Substitutions in a nanobody against a Couchioplanes caeruleus phosphotransferase

The target is a phosphotransferase from Couchioplanes caeruleus, or possibly one domain of it: MVALSSESVAAWSGIELVERLAGGARNEVVLARRGGRRVVVRRSARSLAALEWELDLLNHLASHGIGVPRLVATDDGRRHVDGVQVHEFVDGRRPRDRPDRQR

The starting binder is a 122-residue nanobody: QVQLQESGGGLVQAGGSLRLSCAASGNISSIAGMGWYRQAPGKEREFVAGITSGGKTYYADSVKGRFTISRDNAKNTVYLQMNSLKPEDTAVYYCAVEKVDRSGGGFLKTYWGQGTQVTVSS

Predicted structure:
């Protein structure tokens, strides 16, 4: 498996890799910047079906108001390239409590 | 802590059918989705099918058209109807629950059942 590099993220303009983060056994995770905002770059070793399932779950949660990191599509609108995906960085400390959003 | 109880596995001839069930209990708040994975001897665990809390379904290409996932929200139970079974479907099938987990880089945490054996004889 080739380590994440600037070539790995070429489909997203403006990505500057900053530092590697701890990933699980099936993921490589790198903190990066895009246009002054922090993003997270992941490469998953999971099958395409498992990756698509995970992304659709996150999208489902976001559409119901659950604060999950939003996917950053490639410049041409793809959700992932070669197992690589980019998400907005979400600070683990929140400005307020996250109550039930099913009101 | 989520407890998952699978049932419905067994031995079946090729071309036959089985229906798996998995009931979730315990801390079942914030379940984003439920699904099934399988693991054959010497292979990695692979995704089979998933269903979101809103009812949308997803399938691995190898099972599309043969397997159907469904759920009973009142019972927090997911089902996998497996038709037209092939010997290559032989595996331990694991129920999985995906819950929101904002720690680490994953965003979701998977809880696993103990698995149920499905054996498809030629």
């Amino acid at each position: 498996m080739v380590a994440l590099s600037s070539e790995s993220v070429a489909a997203w303009s403006g990505i500057e890799l900053v530092e590697r983060l701890a990933g699980g056994a099936r993921n490589e995770v790198v903190l990066a910047r895009r246009g002054g905002r922090r993003v997270v770059v992941r490469r998953s070793a999971r099958s395409l079906a498992a990756l698509e399932w995970e992304l659709d779950l996150l999208n489902h949660l976001a559409s119901h108001g659950i604060g999950v990191p939003r996917l950053v599509a490639t410049d041409d609108g793809r959700r992932h390239v070669d197992g690589v995906q980019v998400h907005e960085f979400v600070d683990g400390r929140r400005p307020r409590d996250r109550p039930d959003r099913q009101r | 802590q989520v407890q998952l109880q699978e049932s419905g596995g067994g031995l079946v001839q090729a071309g036959g059918s089985l229906r798996l069930s998995c009931a979730a209990s315990g801390n079942i708040s914030s379940i984003a989705g439920m699904g099934w994975y399988r693991q054959a001897p010497g292979k990695e665990r692979e995704f089979v099918a998933g269903i979101t809390s809103g009812g949308k379904t997803y399938y691995a290409d190898s099972v599309k058209g043969r397997f159907t996932i469904s759920r009973d929200n009142a019972k927090n139970t997911v089902y996998l109807q497996m038709n037209s079974l092939k010997p290559e479907d032989t595996a331990v099938y694991y129920c999985a629950v995906e819950k929101v987990d904002r720690s680490g880089g994953g965003f979701l945490k998977t809880y696993w059942g103990q698995g149920t054996q499905v054996t498809v004889s030629s």

The site centers on a helical stretch of the target bearing Trp53, Leu57, Leu58 and Leu61. In the starting design, binder Phe47, Thr52 and Tyr58 gather around the tryptophan, while Ala32 in CDR1 and Glu98, Val100, Phe107 and Leu108 in CDR3 cover the leucines. Numbering is sequential along each chain and follows no antibody scheme. All structures and changes in binding described here are computed, not measured.

Consider R102E, which is predicted to worsen binding. Binder Arg102, in CDR3, hydrogen-bonds to the backbone of target Gly67 and lies against target Arg94. Glutamate might seem a better neighbor for that positive charge, but it cannot donate the hydrogen bond. The variant has no reliable modelled placement, so this explanation is tentative.

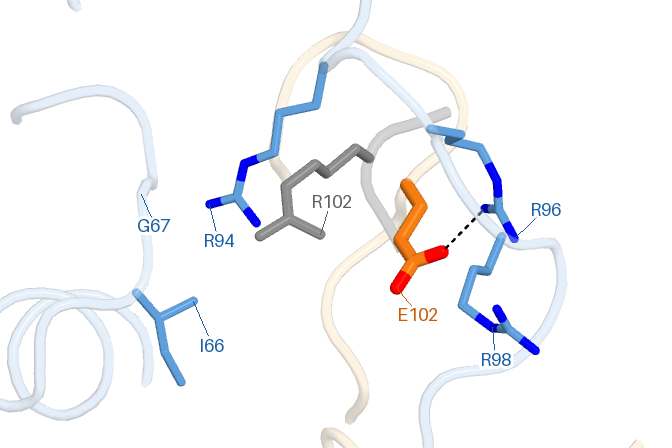
R102E is shown with the old side chain in gray, the new one in orange, and target Ile66, Gly67, Arg94, Arg96 and Arg98 in blue. These views use one predicted model apiece and draw its polar contacts as dashes; only those that persist from model to model count as bonds in the text.

The F107G substitution reduces predicted affinity for the target. Binder Phe107 rests on target Leu58 and Pro69, and glycine has no side chain to cover them. Lost hydrophobic packing is the likely cause, although the variant's position is uncertain.

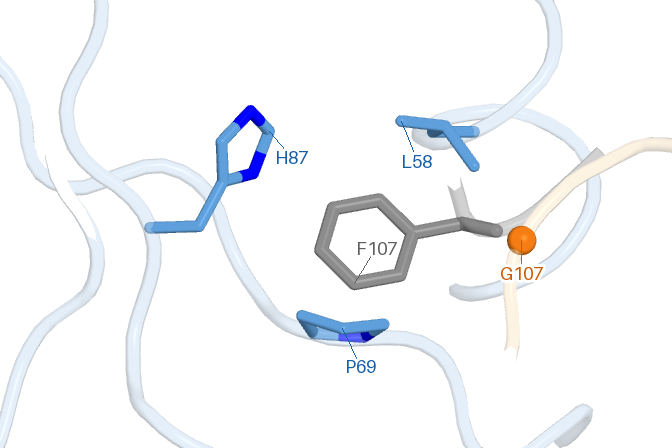
F107G is overlaid on the earlier design's pose, beside target Leu58, Pro69 and His87.

Together, G33L and G106Q are expected to leave the binder holding the target far less tightly. Binder Gly33 in CDR1 grazes target Trp53 and Leu57, and binder Gly106 in CDR3 grazes target Arg42. The variant cannot be placed with confidence. Either larger side chain could crowd the interface, and the starting design is retained.

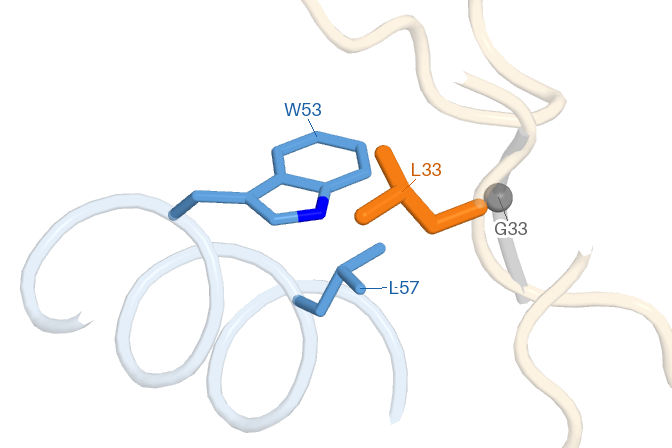
G33L is overlaid on the earlier design's pose, beside target Trp53 and Leu57.

Against the starting design, the variant with S53I and V100P wins on predicted affinity. In CDR2, binder Ile53 packs against target His60, replacing the serine's hydrogen bond. Binder Pro100 keeps the valine's contact with target Leu61, adds target Ile66, and may stiffen CDR3. The binder shifts, so that its Lys56 forms a salt bridge and its Tyr58 a hydrogen bond with target Asp56, while its Glu98 reaches target Trp53. These gains may outweigh the loss of contacts from binder Thr52 to target His60 and from binder Arg102 to the target Gly67 backbone. Neither substitution can be credited alone, and both are carried forward.

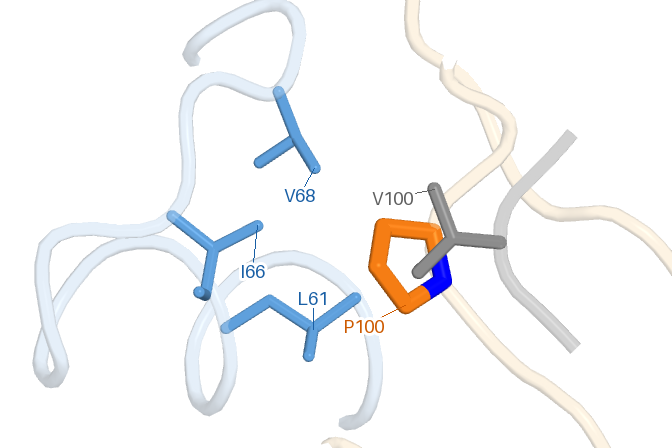
V100P is shown with target Leu61, Ile66 and Val68.

Consider P100L with G106F, a pair that worsens modelled binding. Binder Phe106 lies against target Pro69, His87 and Val90, where glycine offered little, but binder Leu100 only brushes target Ile66 and Val68. The binder moves, separating its Phe47 from target Ala50 and its Phe107 from target Leu58. The new aromatic contacts apparently fail to compensate, and neither substitution is kept.

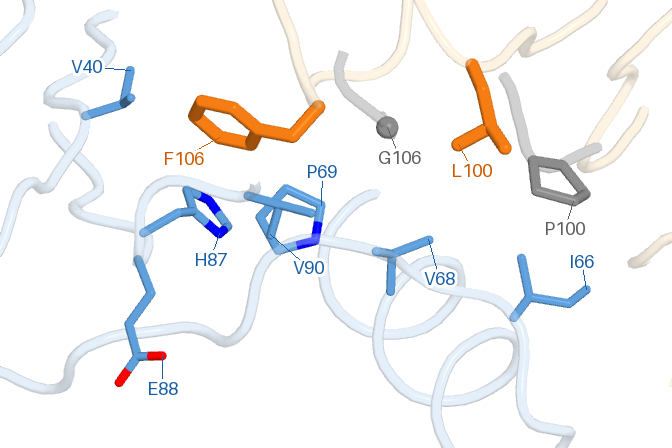
G106F and P100L are shown with target Val40, Ile66, Val68, Pro69, His87 and Val90.

The S30F substitution enhances predicted affinity for the target. Binder Ser30, in CDR1, scarcely reaches target Leu61, whereas phenylalanine settles against target Ile66. The ring plausibly extends the hydrophobic interface, and S30F joins the best design so far.

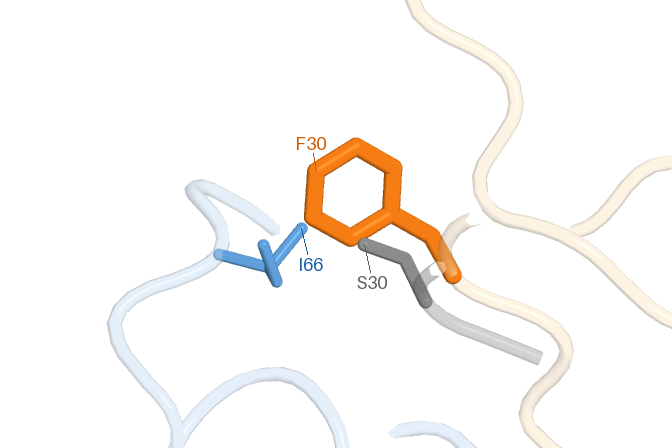
S30F is shown with target Ile66.

The combination of G35S and G105S is expected to leave the binder attached less tightly. Binder Ser35 makes fuller contact with target Trp53 than glycine did, and that tryptophan gains binder Thr52 as a neighbor but loses binder Tyr37. In CDR3, Ser105 keeps a faint contact with target Pro69 and gives up those with Val90 and Gly92. Either serine may disturb a fit that glycine allows, and both are dropped.

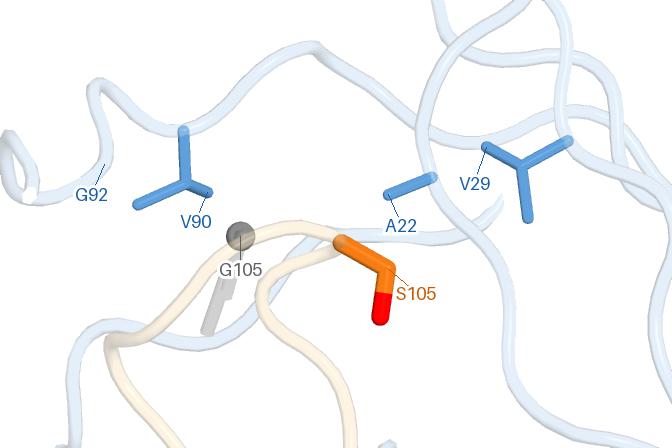
G105S is shown with target Ala22, Val29, Val90 and Gly92.

Against the best design so far, the L108V variant loses heavily on predicted affinity. Binder Leu108 sits against target Glu54, Leu57 and Leu58, while the variant has no dependable binding geometry. Valine is also hydrophobic, but it is shorter and branches nearer the backbone, so it probably cannot fill the same space.

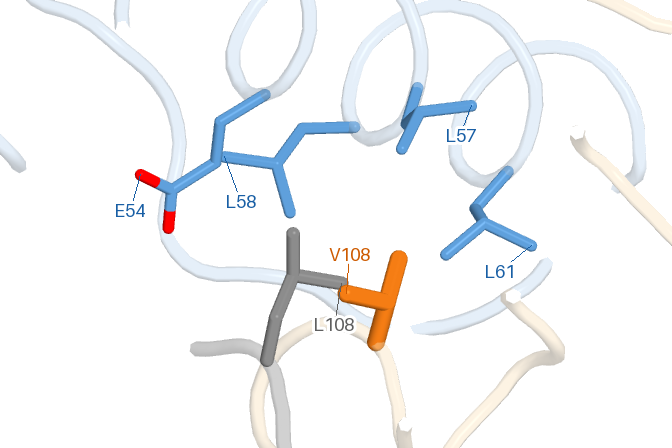
L108V is shown with target Glu54, Leu57, Leu58 and Leu61.

Consider A32I, which makes computed binding much worse. Binder Ala32 fits against target Leu57 and Leu61. Isoleucine touches both and adds target His60, but the binder shifts and its Phe30 leaves target Ile66. The extra bulk seems to displace a surface that already fits closely.

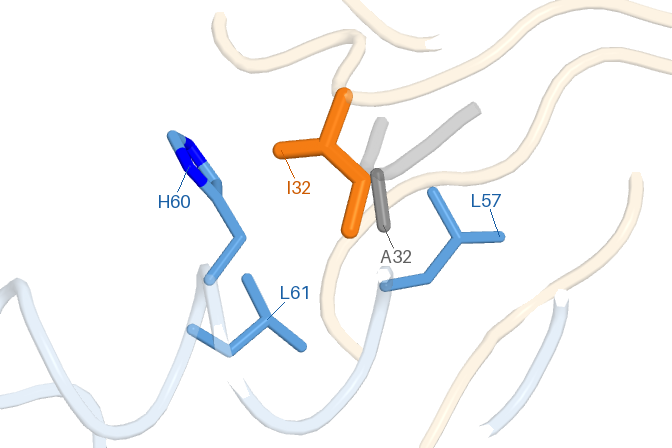
A32I is shown with target Leu57, His60 and Leu61.

The G104W substitution is roughly neutral with respect to predicted affinity. Binder Gly104, in CDR3, skims target Arg93, and tryptophan finds no lasting contact. Elsewhere, binder Ile51 gains a backbone hydrogen bond to target Trp53, while binder Tyr37, Pro100 and Phe107 lose contact with target Trp53, Ile66 and Leu58, respectively. These changes may cancel, and the substitution is not adopted.

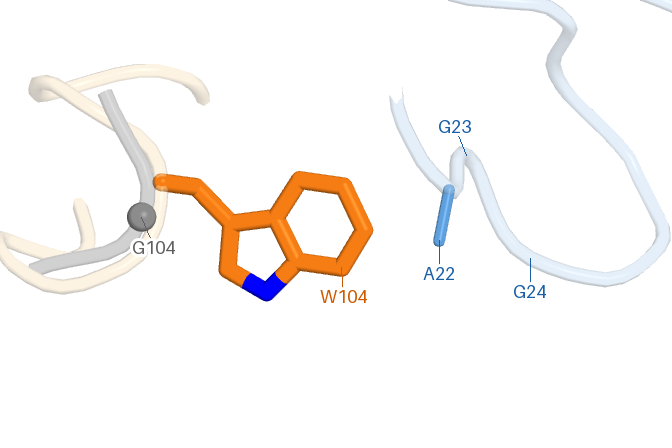
G104W is shown with target Ala22, Gly23 and Gly24.

G33E is expected to leave the binder holding the target much less tightly. Binder Gly33 lies just within reach of target Trp53 and Leu57, and no convincing placement emerges with glutamate there. Burying a charge would be costly, but the earlier loss in the variant containing G33L suggests that size could also matter.

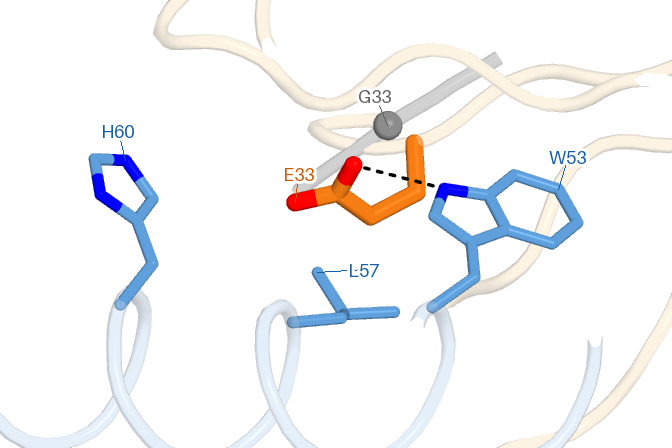
G33E is shown with target Trp53, Leu57 and His60.

Against the best design so far, the variant with F30L and F107I loses by a wide margin on predicted affinity. Binder Leu30 still meets target Ile66. Binder Ile107 retains target Arg42, Leu58 and His87 but loses Pro69. The smaller side chains probably cover less surface than the rings, though their separate effects are unknown.

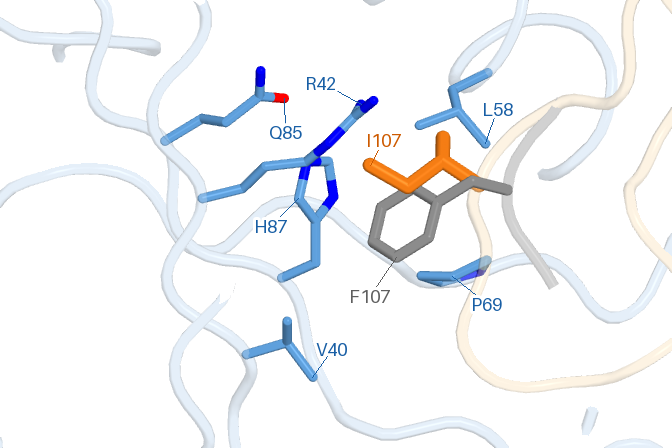
F107I is shown with target Val40, Arg42, Leu58, Pro69, Gln85 and His87.

Consider G105Y with F107L, which together weaken modelled binding. Binder Tyr105 trades glycine's light contacts for packing against target Leu21 and Phe89 and a backbone hydrogen bond to target Arg42. Binder Leu107 keeps the phenylalanine's partners. Binder Phe30 gains target Pro99, and binder Tyr58 loses target Glu52. These contacts do not readily explain the decline.

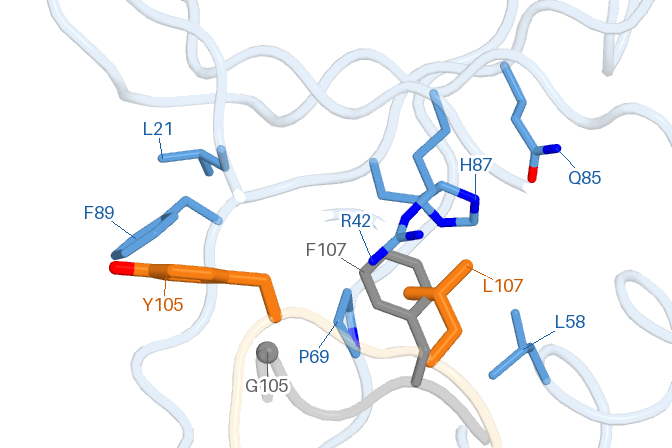
F107L and G105Y are shown with target Leu21, Arg42, Leu58, Pro69, His87 and Phe89.

The F30Y substitution leaves predicted affinity about the same. Either ring rests on target Ile66, suggesting that the added hydroxyl matters little. The binder keeps Phe30.

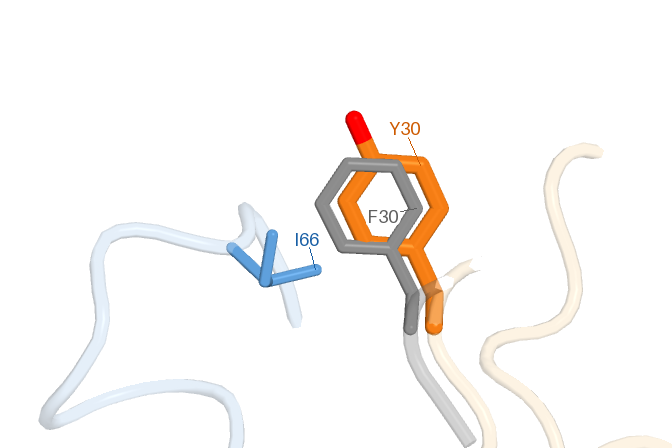
F30Y is shown with target Ile66.

G104L is expected to leave the binder holding the target more tightly. Glycine's faint contact with target Arg93 disappears, and leucine has no stable partner. Binder Ile51 gains a backbone hydrogen bond to target Trp53, while binder Tyr37, Pro100 and Leu108 lose target Trp53, Ile66 and Glu54, respectively. The same hydrogen bond appears with the neutral G104W, so the contacts do not explain the gain, which may involve the shape of CDR3. G104L is carried forward.

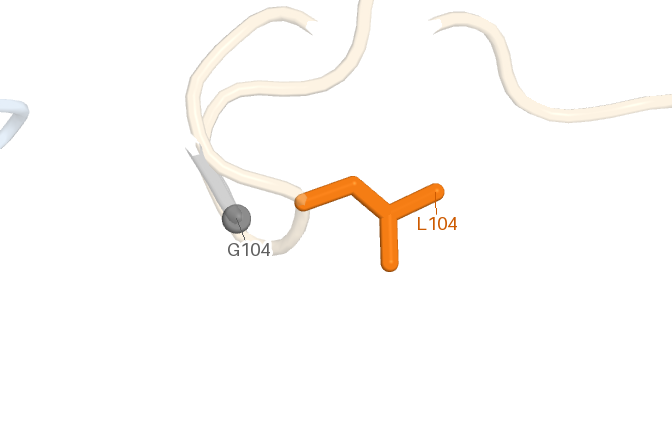
G104L is shown with no target residue near enough to be drawn.

Against the best design so far, the variant with G35N and F107Y falls far behind on predicted affinity. Binder Asn35 presses on target Trp53, which glycine only grazed. Binder Tyr107 keeps target Arg42, Pro69 and His87 but loses Val40 and Leu58. The Ile51 hydrogen bond also disappears, although binder Ile53 and Pro100 regain target His60 and Ile66, respectively. Either new polar group may suit its hydrophobic surroundings poorly, and neither is kept.

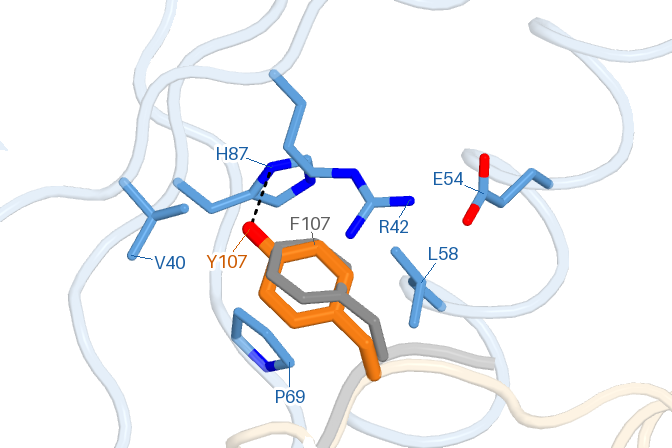
F107Y is shown with target Val40, Arg42, Glu54, Leu58, Pro69 and His87.

The best design overall carries S30F, S53I, V100P and G104L, has a confidently modelled interface, and is predicted to bind far better than the starting design: QVQLQESGGGLVQAGGSLRLSCAASGNISFIAGMGWYRQAPGKEREFVAGITIGGKTYYADSVKGRFTISRDNAKNTVYLQMNSLKPEDTAVYYCAVEKPDRSLGGFLKTYWGQGTQVTVSS

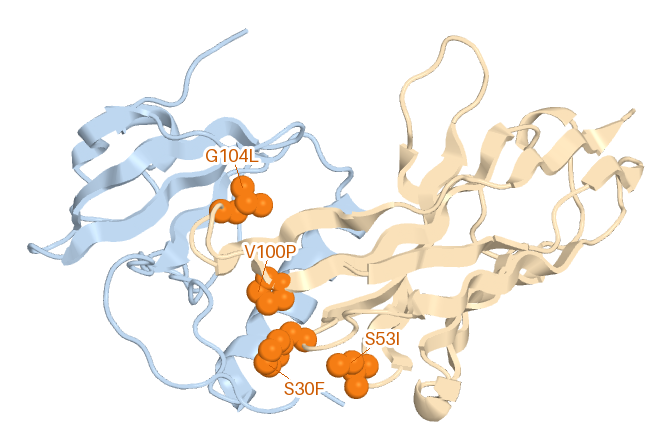
The final complex is shown with the target in pale blue, the binder in pale orange, and the side chains that differ from the start as orange spheres.

For this target, the predictions favor closely fitted hydrophobic side chains: binder Phe107 against target Val40, Arg42, Leu58, Pro69 and His87, binder Leu108 against target Leu57 and Leu58, and an aromatic ring at binder position 30 against target Ile66. They also favor Ile53 and Pro100 as a pair in the binder, and Leu104 for reasons that remain unclear. Binder Phe47, Tyr58 and Glu98 surround target Trp53, and binder Lys56 and Tyr58 make polar contacts with target Asp56, though these positions are untested. At binder position 102, arginine, which now hydrogen-bonds to the target Gly92 backbone, is preferred to glutamate.

Where the binder lies close to the target helix, the predictions favor small residues: Ala32, Gly33 and, on the weaker evidence of paired substitutions, Gly35. They argue against adding bulk or charge there, shortening Leu108 or removing the Phe107 ring. Replacing binder Gly105 or Gly106, tried only alongside other substitutions, also accompanies weaker predicted binding, even when new contacts form.